The target is a bacterial DNA-binding transcriptional regulator of the HxlR family.

Target sequence: MRHNEGEVDRPLPGRPVRGSDSGRPMMAALDLFGRRWALRIVWELRFGKSRFSDLRNEIEGISSSTLSQRLSELSAAHIVAQTSDGAYRLSYQGKALLIALGPLELWAKAWAKAVRDGAPEDPADRA

Starting nanobody, numbered sequentially along the chain: EVQLVESGGGLVQAGESLRLSCAASGSISDDQIMGWYRQPPGKQREGVAAIFLEDFTNYAESVKGRFAISKANAKNTVYLQMNSLRPEDTAVYYCKVEEDDNAYWGQGTQVTVSS

All structures and binding outcomes described here are computed predictions, not measurements.

What happens when the nanobody's CDR3 takes the mutation Asp100Pro? Predicted binding is reduced. In the parent, here the starting design, Asp100 forms a salt bridge with the target's Arg89. Proline has no charge to offer and restricts the backbone, and either could matter. The mutant cannot be placed reliably on the target, so its contacts are unknown.

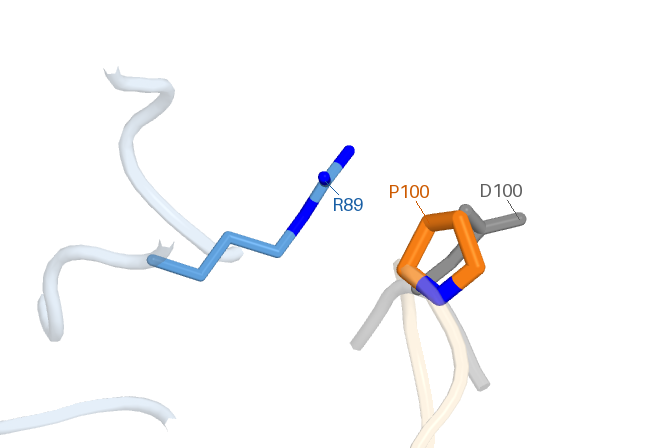
Asp100Pro laid onto the parent's pose near the target's Arg89, with the old side chain in gray, the new one in orange and target residues in blue. Each close-up shows one of several predicted models, with close polar atoms joined by dashes; the text goes by what most predictions agree on, which may be fewer bonds.

Does Tyr59Gln, in CDR2, make a difference? Predicted binding is essentially unchanged, and the parent stays. Both side chains only graze the target's Phe47, so the ring probably contributes little. Nearby, the binder's Asn58 gains a hydrogen bond to the target's Arg46, while its Phe52 loses contact with the target's Ile99.

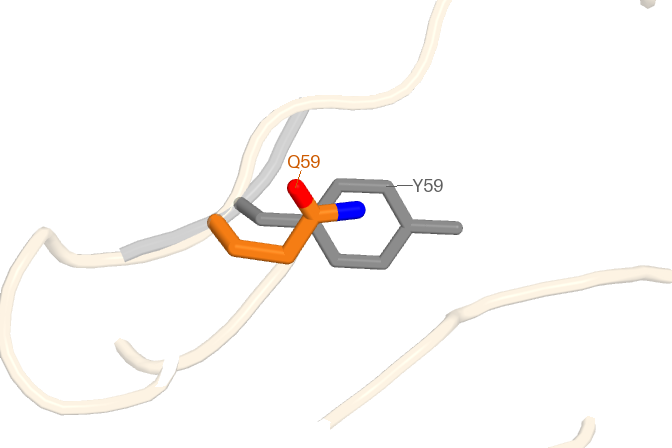
Tyr59Gln, with no target residue close enough to be drawn.

How does Glu98Asn fare in CDR3? This mutant is a poorer predicted binder. The parent's Glu98 lies against Gly48 and Lys49 in a target loop and hydrogen-bonds to the Lys49 backbone. Asparagine is shorter and neutral, and may be unable to make that bond, though the mutant's pose is too uncertain to tell.

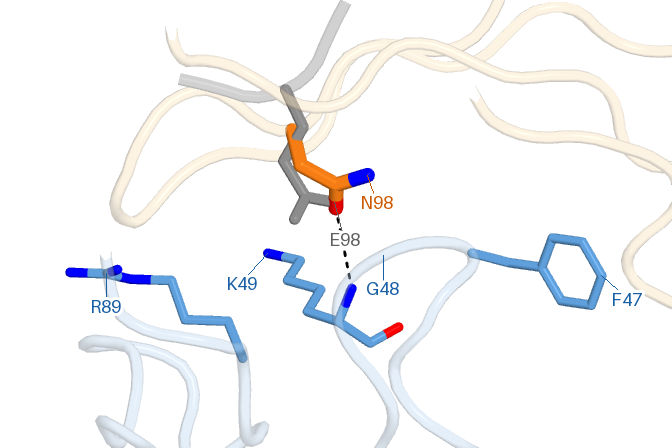
Glu98Asn beside the target's Phe47, Gly48, Lys49 and Arg89.

What about Ala50Met, in CDR2? The mutant is expected to be a weaker binder, and it has no dependable pose. The methyl group of Ala50 sits against the target's Phe47, a ring also contacted by the binder's Ile33 and Tyr37. A long methionine may take up the space that the ring needs.

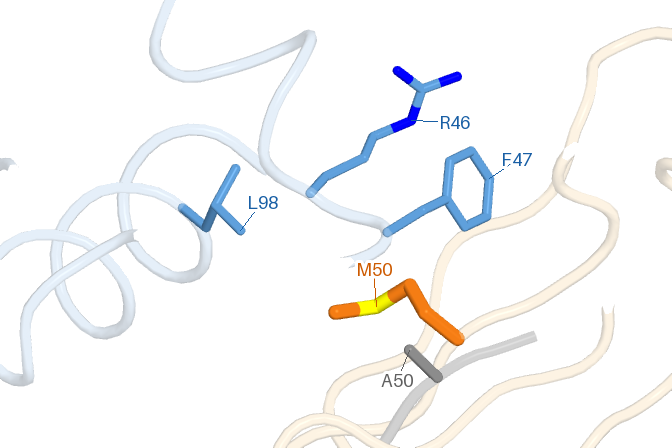
Ala50Met with the target's Arg46, Phe47 and Leu98.

What follows from Glu98Gly, back in CDR3? Predicted binding is reduced, and the mutant's placement is uncertain. Glycine has no side chain to rest on the target's Gly48 and Lys49 or to reach the Lys49 backbone, and it may also loosen CDR3. Like asparagine, it suggests that the glutamate helps anchor this loop.

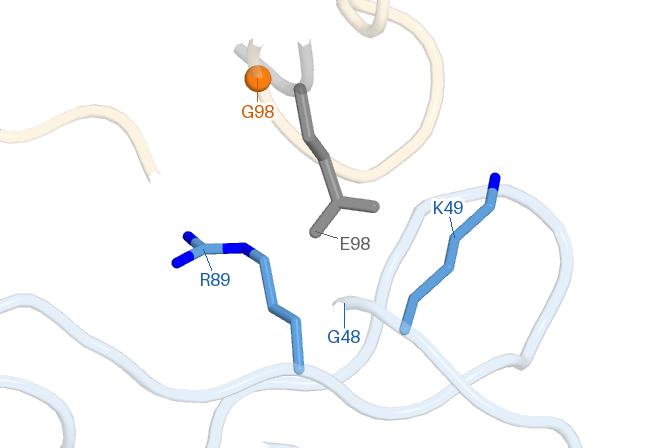
Glu98Gly near the target's Gly48, Lys49 and Arg89.

How does CDR2 respond to Phe56Leu? The result is a poorer predicted binder. The parent's Phe56 covers Leu98 and Ile99 on a target helix. Leucine is also hydrophobic, but it lacks the broad, flat face of a ring and may cover this patch less well. With no trustworthy pose for the mutant, that remains an inference.

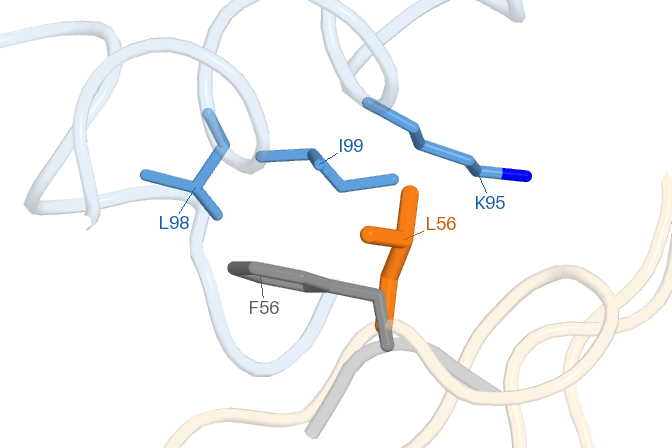
Phe56Leu laid onto the parent's pose, with the target's Lys95, Leu98 and Ile99.

And Leu53Met, in the same loop? Predicted binding is improved, and this mutant becomes the parent. Leu53 only brushes the target's Tyr92 and Ile99, whereas Met53 packs against both and against Lys95. The longer, unbranched side chain seems better able to reach along the helix. Elsewhere, the binder's Asp100 gains packing against the target's Arg89.

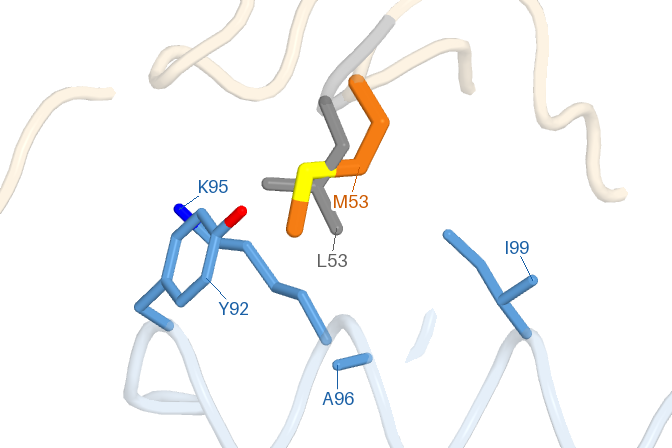
Leu53Met with the target's Tyr92, Lys95, Ala96 and Ile99.

What does Lys96Arg do in CDR3? Predicted binding stays about level, so the mutation is not kept. Both residues are long and positive, and both make only glancing contact with the target's Phe47, Gly48 and Lys49. At the target's Arg89, a salt bridge from the binder's Asp101 appears and the packing from Asp100 disappears.

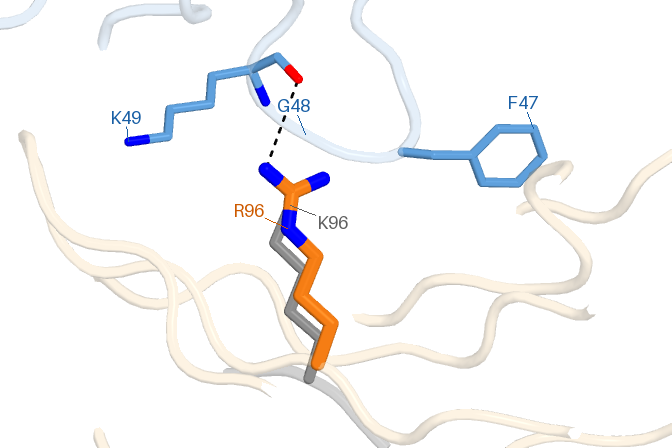
Lys96Arg near the target's Phe47, Gly48 and Lys49.

Where does Asn58Thr, in CDR2, lead? It gives a far better predicted binder, which becomes the parent and retains Met53. Asn58 simply rests on the target's Arg46. Thr58 keeps that contact, hydrogen-bonds to Arg46 and also packs against Phe47. With a hydroxyl and a methyl group, threonine plausibly suits a spot where a charged residue adjoins an aromatic one.

Farther off, the binder's Lys96 gains a hydrogen bond to the target's Phe47 backbone, and a salt bridge from Asp101 replaces Asp100's packing at the target's Arg89.

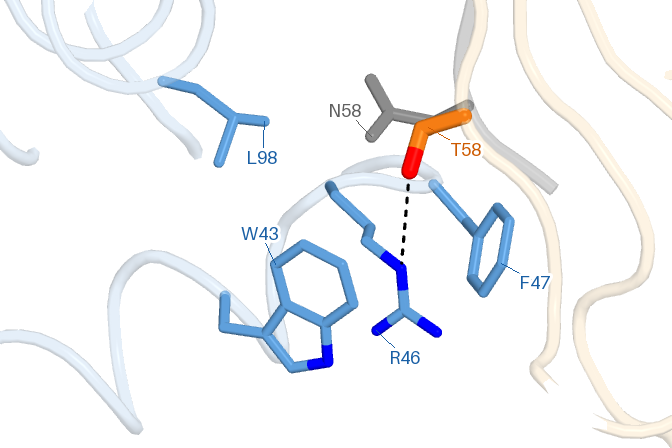
Asn58Thr with the target's Trp43, Arg46, Phe47 and Leu98.

What is the effect of Phe56Tyr in CDR2? Predicted binding is about the same, and the parent keeps phenylalanine. Tyrosine covers the target's Leu98 and Ile99 just as before, which, alongside the leucine result, suggests that the ring is what counts. The binder's Met53 and Asp100 gain packing on the target's Ala96 and Arg89 respectively, while Asp101 loses its salt bridge.

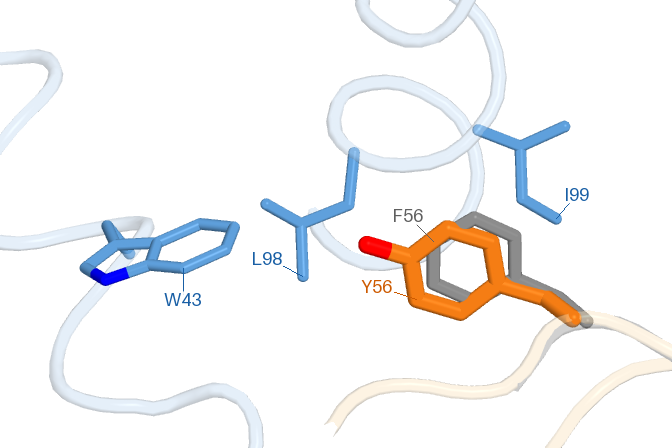
Phe56Tyr with the target's Trp43, Leu98 and Ile99.

How does Ala50Leu compare with the parent? It is expected to be a much weaker binder. Leu50 touches the target's Arg46 as well as Phe47, but the whole nanobody shifts. Its Ile33 and Phe52 find new contacts at the target's Ile99 and Gly102, while Asp31 and Phe52 lose their hold on the target's Lys95, and Met53 leaves Tyr92. Extra bulk here appears to push the binder out of register with the helix.

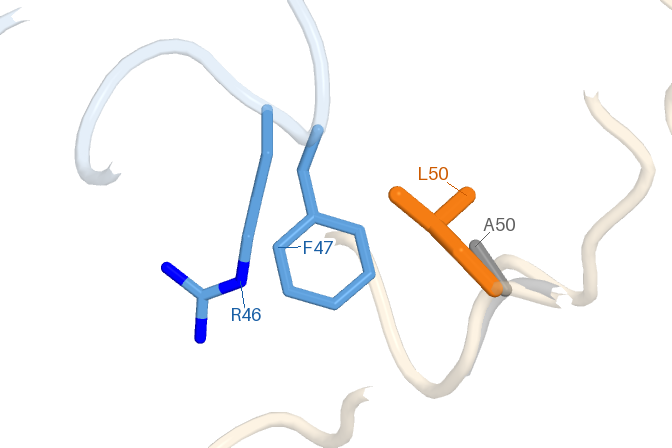
Ala50Leu near the target's Arg46 and Phe47, with the parent laid onto the new pose.

What comes of Glu98Val in CDR3? Predicted binding is sharply reduced. Valine scarcely reaches the target's Gly48 and gives up glutamate's contacts with Lys49. The binder's Lys96 also loses its bond to the target's Phe47 backbone, and Asp101 loses its links to Lys49 and Arg89. All three replacements at this position are shorter and uncharged, so glutamate's reach, its charge or both may hold CDR3 in place.

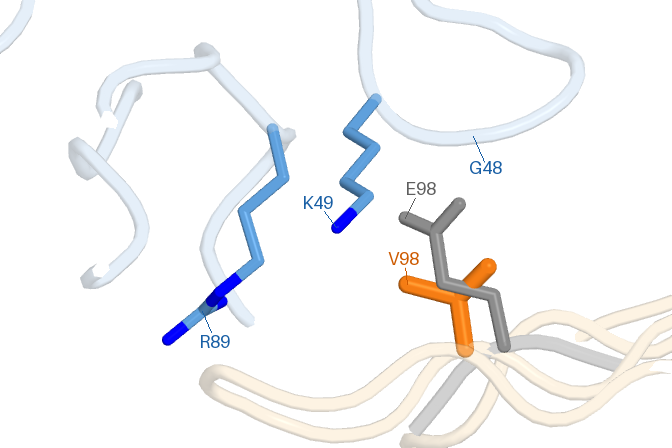
Glu98Val near the target's Gly48, Lys49 and Arg89.

What if CDR2 carries Phe56Asp? The mutant is a poorer predicted binder. Asp56 still touches the target's Ile99 but no longer reaches Leu98. A small, charged group is an unlikely match for two hydrophobic side chains, and only the aromatic replacement has preserved predicted binding here.

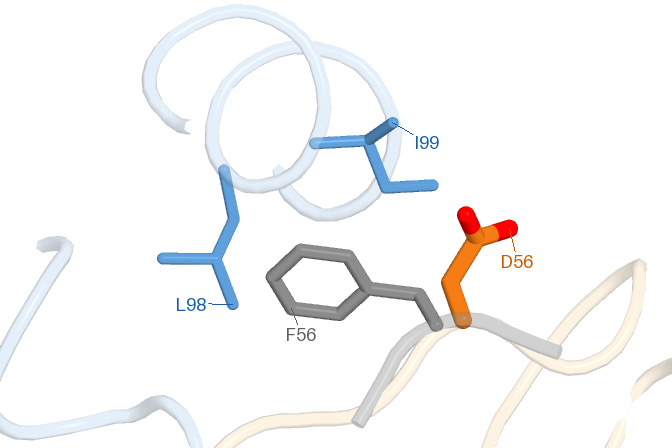
Phe56Asp with the target's Leu98 and Ile99.

How does Ala50Asp turn out in CDR2? Predicted binding is greatly reduced, and no convincing pose emerges. Aspartate would put a charge where alanine meets the target's Phe47, and burying a charge is costly. It is also larger than alanine, as are methionine and leucine, so lack of room could underlie all three results.

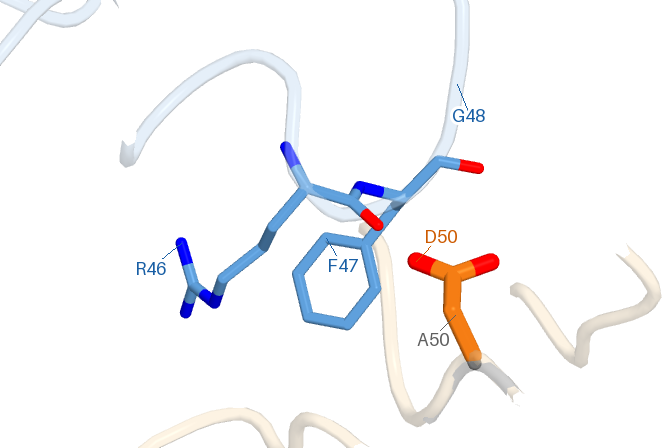
Ala50Asp laid onto the parent's pose, with the target's Arg46, Phe47 and Gly48.

What does Phe52His bring to CDR2? This mutant is expected to be a stronger binder and becomes the parent. Phe52 packs against the target's Lys95, Leu98 and Ile99. His52 keeps only Leu98 of these, but its ring nitrogen can hydrogen-bond, and it does so with the target's Arg46 backbone. That bond may outweigh the lost packing.

The binder's Asp31 and Met53 also gain contact with the target's Tyr92 and Ala96 respectively, although Lys96 of the binder loses its bond to the Phe47 backbone.

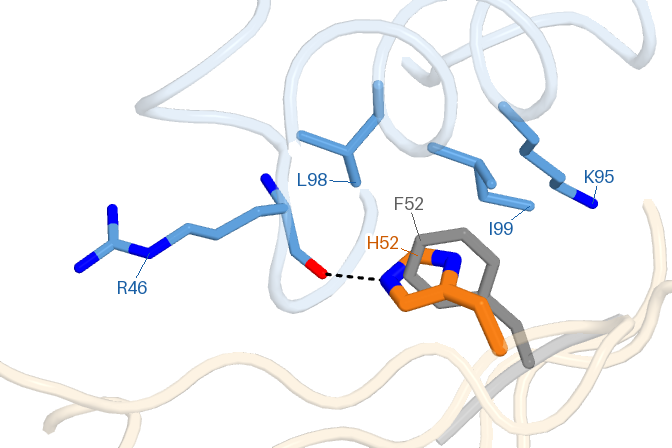
Phe52His with the target's Arg46, Lys95, Leu98 and Ile99.

Does Glu54Ala, also in CDR2, change anything? Predicted binding is reduced, so the glutamate stays. Glu54 only skims the target's Ile99, and alanine makes no lasting contact with the target. So small a difference in contacts does not explain the result.

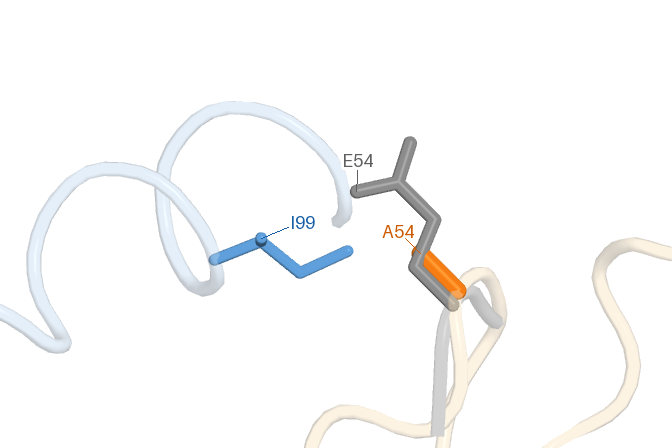
Glu54Ala near the target's Ile99.

What happens with Asp101Ser in CDR3? The mutant is a poorer predicted binder and is set aside. Ser101 keeps the main-chain hydrogen bond to the target's Lys49 and the packing on Thr83. It loses aspartate's salt bridge with the target's Arg89 and its hydrogen bond to the Ser84 backbone, both of which probably depend on the carboxylate.

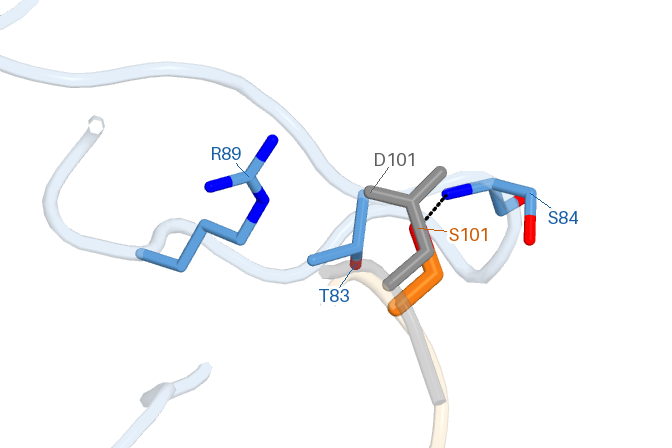
Asp101Ser with the target's Thr83, Ser84 and Arg89.

The best design carries Phe52His, Leu53Met and Asn58Thr, all in CDR2. It is a far better predicted binder than the starting nanobody, and its interface is modelled with confidence.

Its sequence is: EVQLVESGGGLVQAGESLRLSCAASGSISDDQIMGWYRQPPGKQREGVAAIHMEDFTTYAESVKGRFAISKANAKNTVYLQMNSLRPEDTAVYYCKVEEDDNAYWGQGTQVTVSS

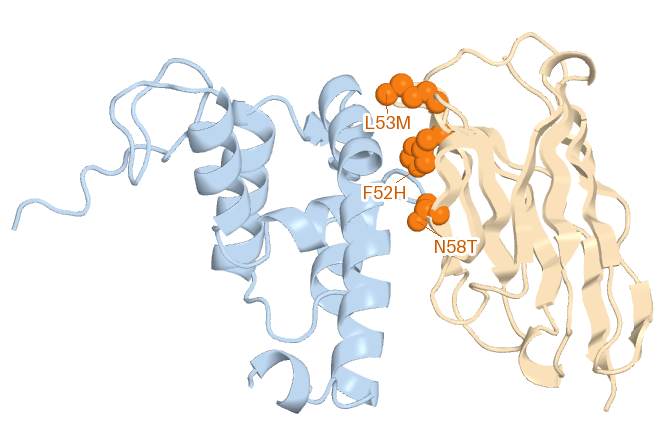
The whole final complex, with the target in pale blue, the binder in pale orange and the side chains that differ from the start as orange spheres.

What does this target want from a binder? Around its Arg46 and Phe47, the predictions favor a close fit with well-placed hydrogen bonds: a small alanine at binder position 50, histidine at 52 and threonine at 58, with the framework's Tyr37 bonding to the Phe47 backbone. Along the target helix from Tyr92 to Gly102, they favor a long, flexible hydrophobic residue such as methionine at binder position 53 and an aromatic ring at 56.

In CDR3, the predictions favor keeping the acidic residues: Glu98 against the target's Gly48 and Lys49, and Asp100 and Asp101 by its Arg89. Glu54 in CDR2 is also worth keeping, for unclear reasons, while binder positions 59 and 96 tolerate the replacements tried. The changes to avoid, on these predictions, are added bulk or charge at binder position 50, loss of the ring at 56, proline at 100, and shorter, uncharged side chains at 98 and 101.